Mutating a minibinder against a Streptomyces recombinase domain

The surface this binder covered was a helix with small and hydrophobic side chains along one face, bordered by loops carrying charged and polar groups. It belongs to a resolvase/invertase-type recombinase catalytic domain-containing protein from Streptomyces. The starting design, a 77-residue minibinder, met that surface with two helices and an N-terminal loop. All structures and binding effects here were computed, and none was measured in an experiment.

Target sequence: MNQTLTHSALLPPPVYRAVPWAASRTAVSRGDTGTSERRRWLRQLRETHLRQRTGALTSCPTVLVYVLVRSSEDPGGRLAVARAHALSQGLNVAHSHVDDLWRTDPDQRPILAHALAAIRRREADGLVCVSRTDISSSDELYEHTLHLLHGAAAFLSLKHAETGL

Starting binder: MEREYFYGEDGKFDAEAALEEVKEDMINNVKRYMEMLEEAKKKNPEEYERVKERFRNVVRQYIEILRMLLKAAERQQ

The predicted pose of the binder on its target:
């Protein structure tokens, strides 16, 4: 009965690292307990899906970068941050998307819909953003987007997690 | 309440903060690739060449990223 089979001669390991804030819980202000607990749960949900999806892949994950910018904003900077994050995490960027419909909900943005459709067609394994605000500040809409990605066997990676600063 | 990292209080992109974080991540990632090259060299020449080619591509992408961030910083100055 063989327990060691193939050696992975092809790829470096994924460079995704545990987030620095995964350490022991510290006491927080109770004035915003529900919101803080919700953000921690959303982060755990996202990171669990990320680990599940990347752990199941045999090759470097392919991602789409998606950033949401204000109309007067230079998108190059935010885009560069998201691309740098993907690279530091060992993710291969297939395409980058810039969306300026920041006043609309995620389900009303054609560019985000296009990116999610490409993921459902298996053209990428996941989505990379700078922070949850590229998707939504609404916990409900953000959570729904996470479930859409998970249902498509895809992950979301963020430069800045839902918790902390 | 909700802080949008890399955006100052005026809502403008903070290119200097972003550049510093990207620099830190880049240095750490390059160190990781150097370690992977040493390990690949011990295994066989084919794996060494594959890791070297990936590393070359990673460096190329970082150069592009740094140029984008520097341009963003210049436009805000």
């Amino acid at each position: 009965m063989n327990q060691t089979l193939t050696h992975s001669a092809l790829l470096p390991p994924p460079v995704y690292r545990a987030v620095p804030w995964a350490a022991s819980r510290t006491a927080v202000s109770r004035g915003d307990t529900g919101t803080s607990e919700r953000r921690r749960w959303l982060r755990q949900l996202r990171e669990t899906h990320l680990r599940q999806r990347t752990g199941a892949l045999t090759s470097c994950p392919t991602v789409l970068v998606y950033v949401l910018v204000r109309s007067s904003e230079d998108p190059g900077g935010r885009l560069a941050v998201a691309r740098a994050h993907a690279l530091s995490q060992g993710l291969n960027v297939a395409h980058s998307h810039v969306d300026d419909l920041w006043r609309t909900d995620p389900d009303q943005r054609p560019i985000l819909a296009h990116a999610l459709a490409a993921i459902r067609r298996r053209e990428a394994d996941g989505l990379v953003c700078v922070s949850r605000t590229d998707i939504s500040s609404s916990d409900e809409l953000y959570e729904h987007t996470l479930h859409l990605l998970h249902g498509a066997a895809a992950f979301l990676s963020l430069k800045h997690a839902e918790t902390g600063l | 309440m909700e802080r949008e990292y890399f955006y100052g209080e005026d809502g403008k992109f903070d290119a200097e903060a972003a550049l510093e974080e990207v620099k830190e991540d880049m240095i750490n990632n390059v160190k990781r690739y150097m370690e992977m090259l040493e390990e690949a060299k011990k295994k066989n020449p084919e794996e060494y060449e594959r890791v070297k080619e990936r590393f070359r591509n990673v460096v190329r992408q970082y150069i592009e990223i740094l140029r984008m961030l520097l341009k963003a910083a210049e436009r805000q100055q």

Each variant was made from the baseline, meaning the best design up to that point, and compared with it. All mutations were in the binder.

Variant 1. Q61M and A72G changed the second helix, where Q61 rested on target L87 and A72 grazed target D74 and G77. Upon these mutations, the complex was predicted to form far less readily. M61 still lay against L87, but G72 had no stable contact, and binder E64 lost its salt bridge to target R83. That loss, or glycine's tendency to loosen a helix, may have been responsible.

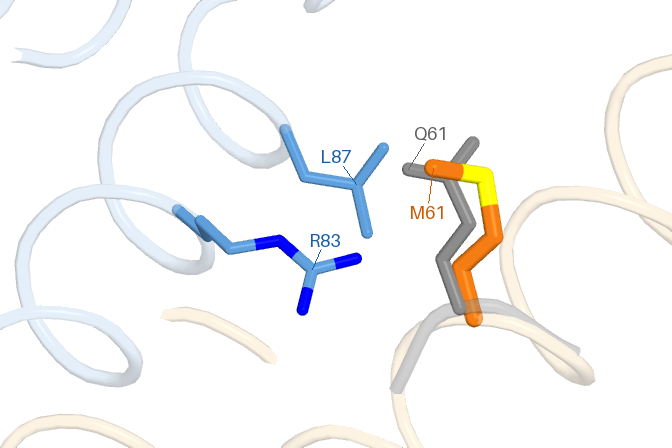
Q61M beside target R83 and L87, with the old side chain in gray, the new one in orange and target residues in blue. Throughout, dashed lines are the polar contacts of just the one model drawn; some don't hold up in repeat predictions, and the text doesn't count them.

Variant 2. E47L replaced a second-helix glutamate that only brushed target A9. The predicted effect on binding was neutral, and the baseline stayed. The leucine found no lasting partner, suggesting that this position lay too far out for a hydrophobic side chain to help.

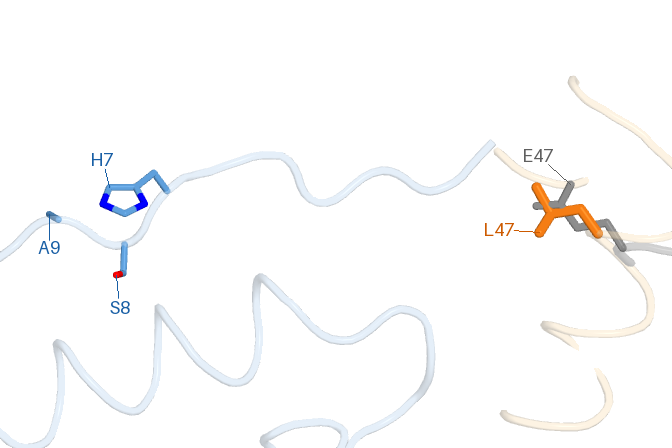
E47L with target H7, S8 and A9.

Variant 3. R50K exchanged one positive residue for another on the second helix, where the arginine had skimmed target L10. Modelled binding was flat against the baseline, so the mutation was not kept. The binder shifted and K50 made no steady contact, so the arginine's light touch had probably contributed little.

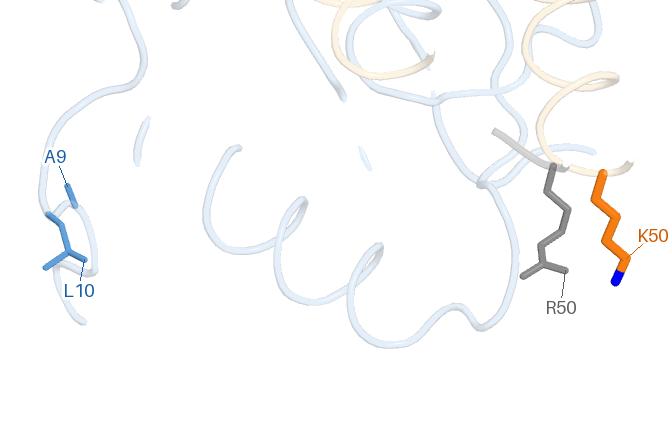
R50K near target A9 and L10.

Variant 4. D25E, E47D and L69R came together. On the first helix, D25 had formed a salt bridge with target K159; on the second, E47 had grazed target A9 and L69 had covered target G77 and A80. The predicted outcome was a large loss of affinity. E25 kept the bridge and reached target A84 and S88, D47 had no stable partner, and R69 paired with target D74. The binder moved, losing contacts with target R83 and V130. Putting a long, charged residue over a small nonpolar patch plausibly hurt, though L69R was never tested alone.

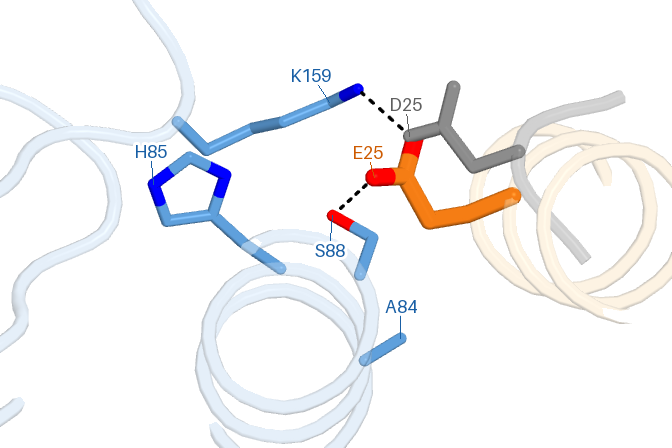
D25E among target A84, H85, S88 and K159.

Variant 5. D25E lengthened the partner of target K159 again, now alongside Y62F, which removed the hydroxyl from a second-helix ring lying on target L87. The pair was a loss for predicted binding. E25 held its salt bridge and hydrogen-bonded to target S88, and F62 stayed on L87, while binder M68 came away from target L79. These contacts did not clearly explain the decline.

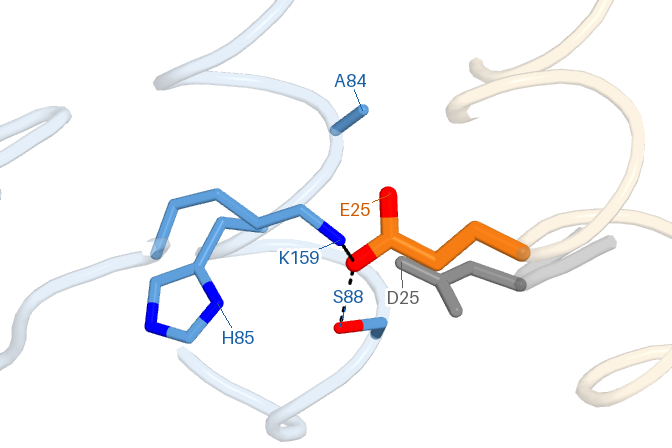
D25E with target A84, H85, S88 and K159.

Variant 6. E47D, by itself, shortened the glutamate that brushed target A9. Upon this mutation, the modelled complex formed about as readily, and the starting design remained the baseline. D47 held no steady contact, and binder V58 left target L87. As with leucine, position 47 seemed to matter little.

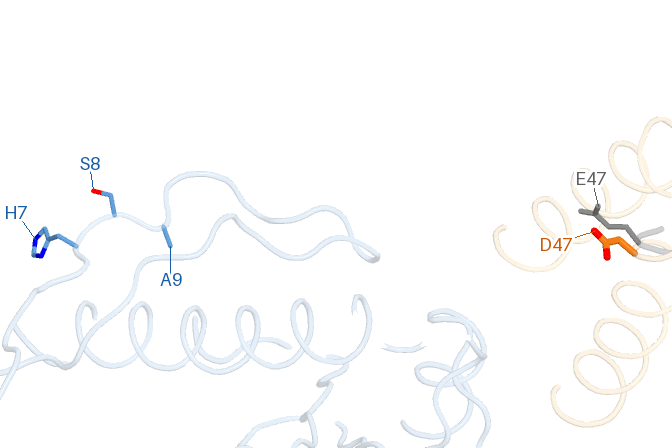
E47D near target H7, S8 and A9.

Variant 7. E21D shortened a first-helix residue that had a salt bridge to target K159 and a hydrogen bond to target H160. The computed effect on binding was positive, and this became the baseline. D21 kept the bridge but gave up the hydrogen bond. The binder settled differently, bringing its R3 into a salt bridge with target E73, though also near the positive target residues R70 and R78. The benefit may have come from this repositioning, since the aspartate itself added no contact.

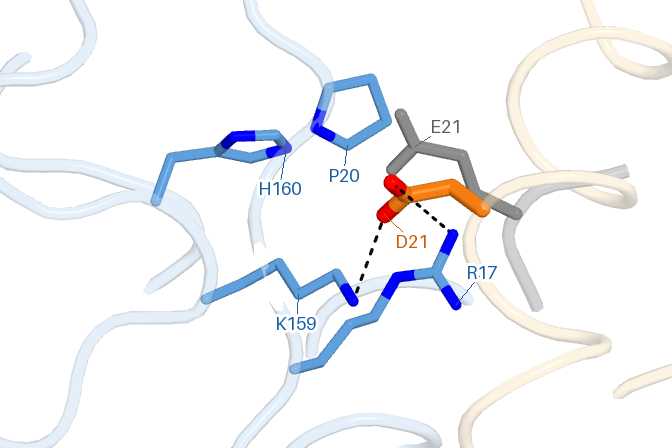
E21D with target R17, P20, K159 and H160.

Variant 8. F13K put a lysine in the binder's loop, where phenylalanine had nestled against target G77 and V81. Predicted binding was sharply down against the baseline. K13 made no lasting contact, the binder shifted, and its salt bridges from R3 to target E73 and from E4 to target R78 disappeared. A flexible, charged side chain was probably a poor substitute for a ring on this nonpolar patch.

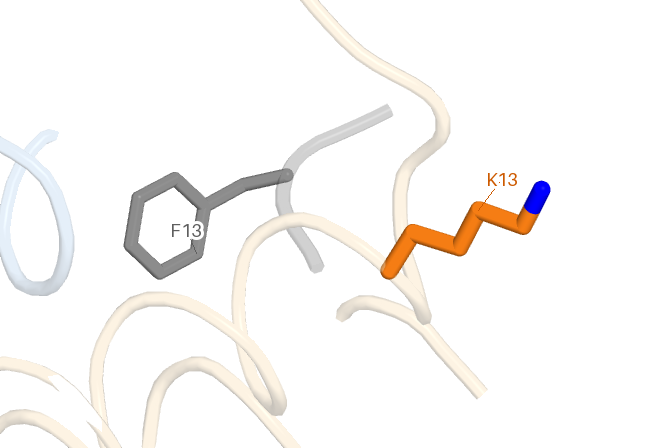
F13K, with the old binder overlaid on the new pose and no target residue close enough to draw.

Variant 9. Y7F, E24D and R75P were combined. Y7 in the loop had hydrogen-bonded to target E73 and R78, E24 on the first helix had no regular partner, and R75 near the end of the second had paired with target D74. The prediction was a large loss of affinity. F7 only grazed the tyrosine's partners, and neither D24 nor P75 engaged the target. Losing polar contacts at both ends of the chain probably hurt, and proline may also have disturbed the helix.

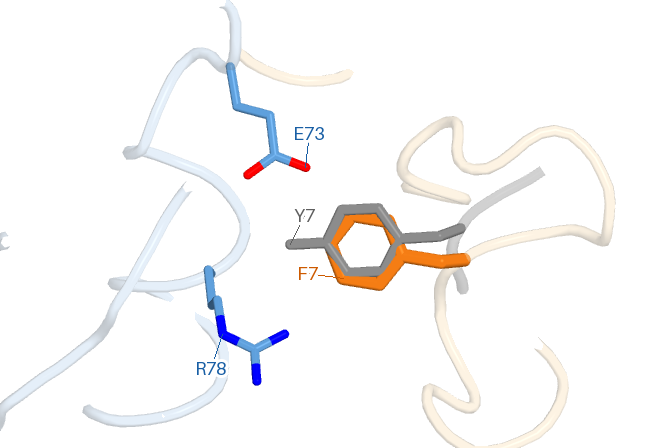
Y7F beside target E73 and R78.

Variant 10. F6Y and Y7R altered neighbors in the loop. F6 had sat against target V81 and H160, while Y7 had hydrogen-bonded to target E73 and R78. Together they were a gain for predicted binding, and both were carried forward. Y6 kept the ring's contacts, reached target V130 and added a hydrogen bond to H160. R7 formed a salt bridge with E73 and a hydrogen bond to the backbone of target L68, despite lying near target R70 and R78. In the shifted pose, binder E2 paired with target R39 and R132. Better polar pairing along the loop was the likely reason, though neither mutation could be credited alone.

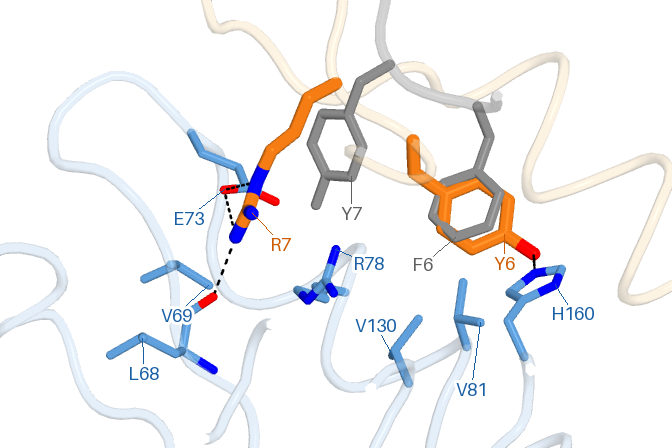
Y7R and F6Y with target L68, V69, E73, R78, V81, V130 and H160.

Variant 11. E4G removed a loop side chain that paired with target R70, and M68F replaced a second-helix methionine lying on target L79 and A80. Upon these changes, the complex was expected to form less readily. G4 had no stable contact, F68 lay over target G76 and G77, and binder E2 lost its bridges to target R39 and R132. Glycine may have left the loop too mobile to hold those pairings.

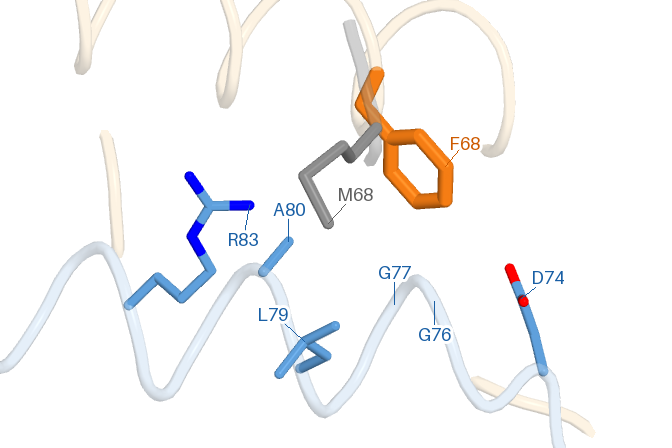
M68F with target D74, G76, G77, L79, A80 and R83.

Variant 12. D21N neutralized an aspartate that by now only skimmed target K159 and H160, while M68L put a branched side chain where methionine met target L79 and A80. The predicted effect on binding was strongly negative. N21 grazed K159, L68 kept only A80, and binder E2 left target S137. Weaker attraction to the lysine and poorer packing were both possible, but the contact changes looked modest for so large a drop.

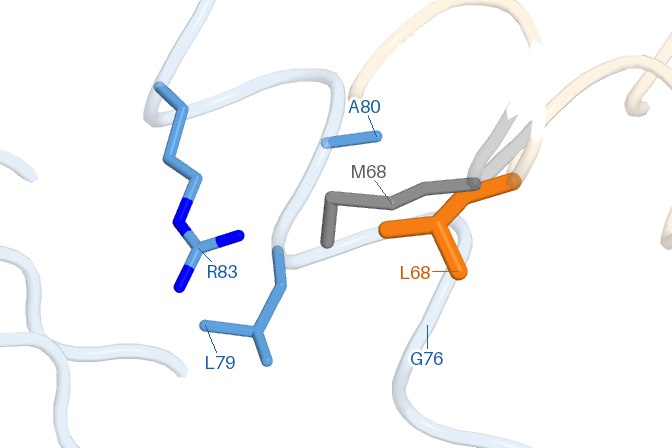
M68L near target G76, L79, A80 and R83.

Variant 13. R75H replaced the arginine that formed a salt bridge with target D74. Computed binding was level with the baseline, which was retained. H75 hardly reached D74, and the backbone of binder G11 lost a hydrogen bond to target S72. This salt bridge therefore appeared dispensable.

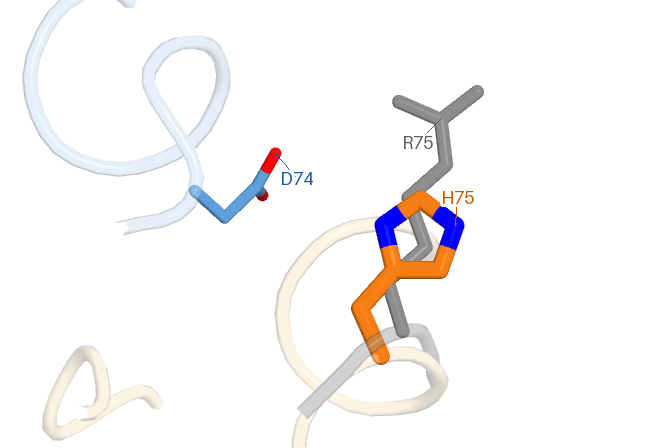
R75H beside target D74.

Variant 14. M1E and F13Y changed the loop, where M1 had brushed target R39 and F13 had lain across target G77, R78 and V81. The predicted outcome was a loss of affinity. E1 hydrogen-bonded to R39 through its backbone, but Y13 kept only G77, and binder R7 lost its hydrogen bond to target L68. As with lysine earlier, added polarity at position 13 may have fitted poorly, although M1E could have contributed.

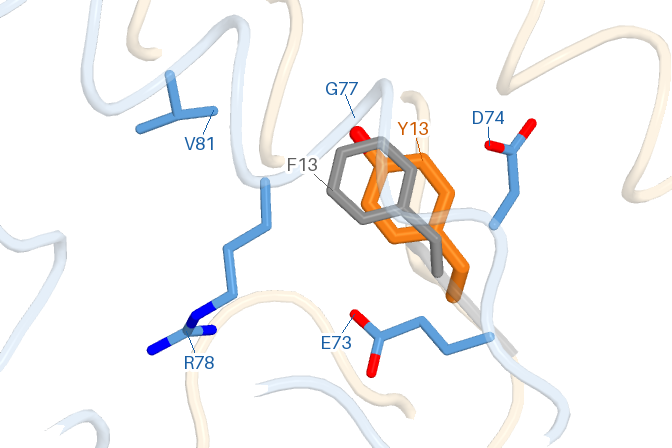
F13Y with target E73, D74, G77, R78 and V81.

Variant 15. Y5L and Y62H replaced two tyrosines. Y5 in the loop had leaned on target S131 and H160, with its backbone hydrogen-bonded to target R78, and Y62 had covered target L87. This combination was a loss for modelled binding. L5 touched target H160 and L165 without the backbone bond, H62 scarcely met L87, and binder E2 lost its salt bridges. Either smaller side chain may have filled its site less well.

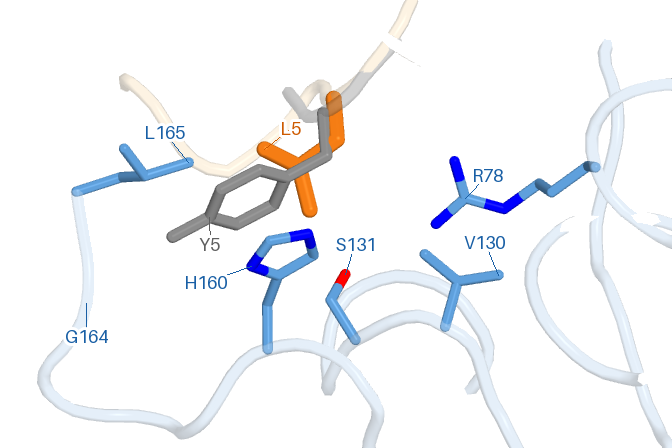
Y5L among target R78, V130, S131, H160, G164 and L165.

Variant 16. R3L, Y5P and M26F came next. R3 had lightly touched target T133 and G164, Y5 had contacted target R78, S131 and H160, and M26 on the first helix had no steady target partner. Upon these mutations, the complex was predicted to form less readily. P5 preserved the tyrosine's contacts and added target L165, while L3 and F26 did not engage. Binder E2 again parted from target R39 and R132, hinting at an unfavorable change in the loop's shape.

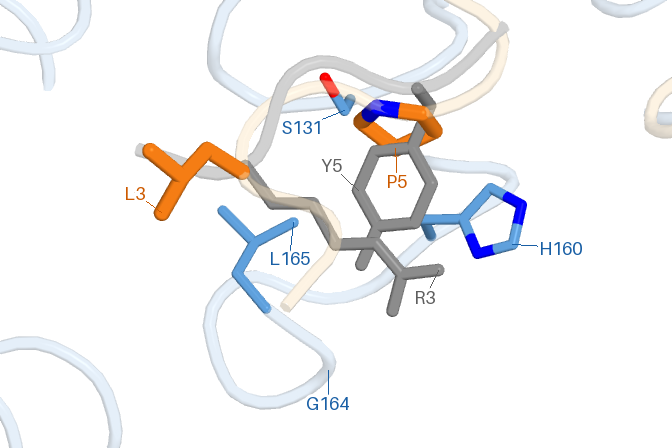
Y5P and R3L with target S131, H160, G164 and L165.

Variant 17. E4K, Y6R and R75K were made together. E4 had paired with target R70, Y6 had fitted against target V81, V130 and H160, and R75 had paired with target D74. Predicted binding fell far below the baseline. K75 kept its salt bridge, but K4 had no stable partner, R6 merely grazed target L165, and binder E2 lost its bridges. The likely causes were removal of the aromatic anchor and added positive charge near the target's arginines.

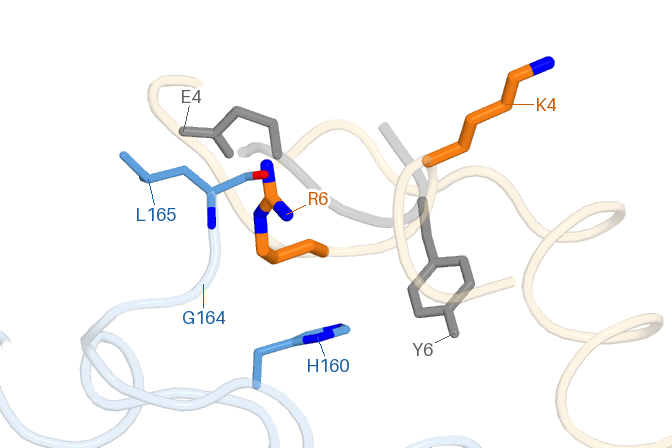
Y6R and E4K with target H160, G164 and L165, the old binder overlaid on the new pose.

Variant 18. N29T, Y62F and M68F spanned both helices. N29 had hydrogen-bonded to the backbone of target L87, Y62 had rested on that same leucine, and M68 had touched target L79 and A80. The trio was a gain for predicted binding and became the baseline. T29 met target S88, F62 spread across target A84, L87 and S88, and F68 lay on target G76. A closer fit along the target helix may explain the gain. Both phenylalanines had appeared in losing variants with other partners, and none of the three mutations was tested alone.

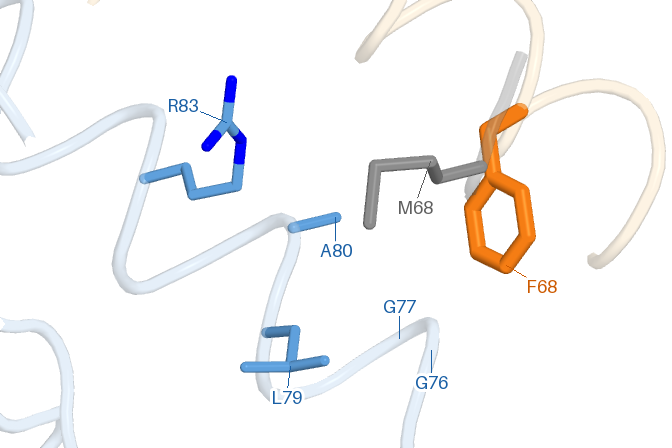
M68F beside target G76, G77, L79, A80 and R83.

Variant 18 was the best design overall, carrying F6Y, Y7R, E21D, N29T, Y62F and M68F. Its predicted binding was far better than that of the starting design, and its interface was modelled with confidence.

Final binder: MEREYYRGEDGKFDAEAALEDVKEDMINTVKRYMEMLEEAKKKNPEEYERVKERFRNVVRQFIEILRFLLKAAERQQ

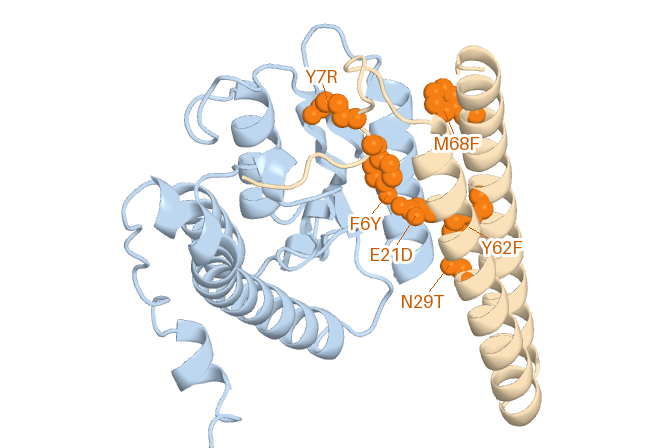
The whole final complex, with the target in pale blue, the binder in pale orange and side chains that differ from the start as orange spheres.

Against this target, the predictions favored nonpolar cover along the helix running from target G76 to S88. Binder F13, V22, F62, I65, F68 and L69 supplied it, with T29 against target S88. Glycines and alanines leave a helix surface exposed, which probably suited these rings and aliphatic side chains. Near target K159, the favored binder residues were short acids, D21 and D25.

In the binder's loop, the predictions favored tyrosines at positions 5 and 6 against target H160, an arginine at 7 facing target E73, and a glutamate at 2 within reach of target R39 and R132. The pairings of that glutamate vanished in several losing variants even though it was never mutated. Binder positions 47, 50 and 75 tolerated the single mutations tried.

The clearest thing to avoid was lysine in place of binder F13. Combined mutations also argued, less directly, against positive charge at binder positions 4, 6 and 69, against removing the charge at 21, and against introducing glycine or proline into the loop or the second helix.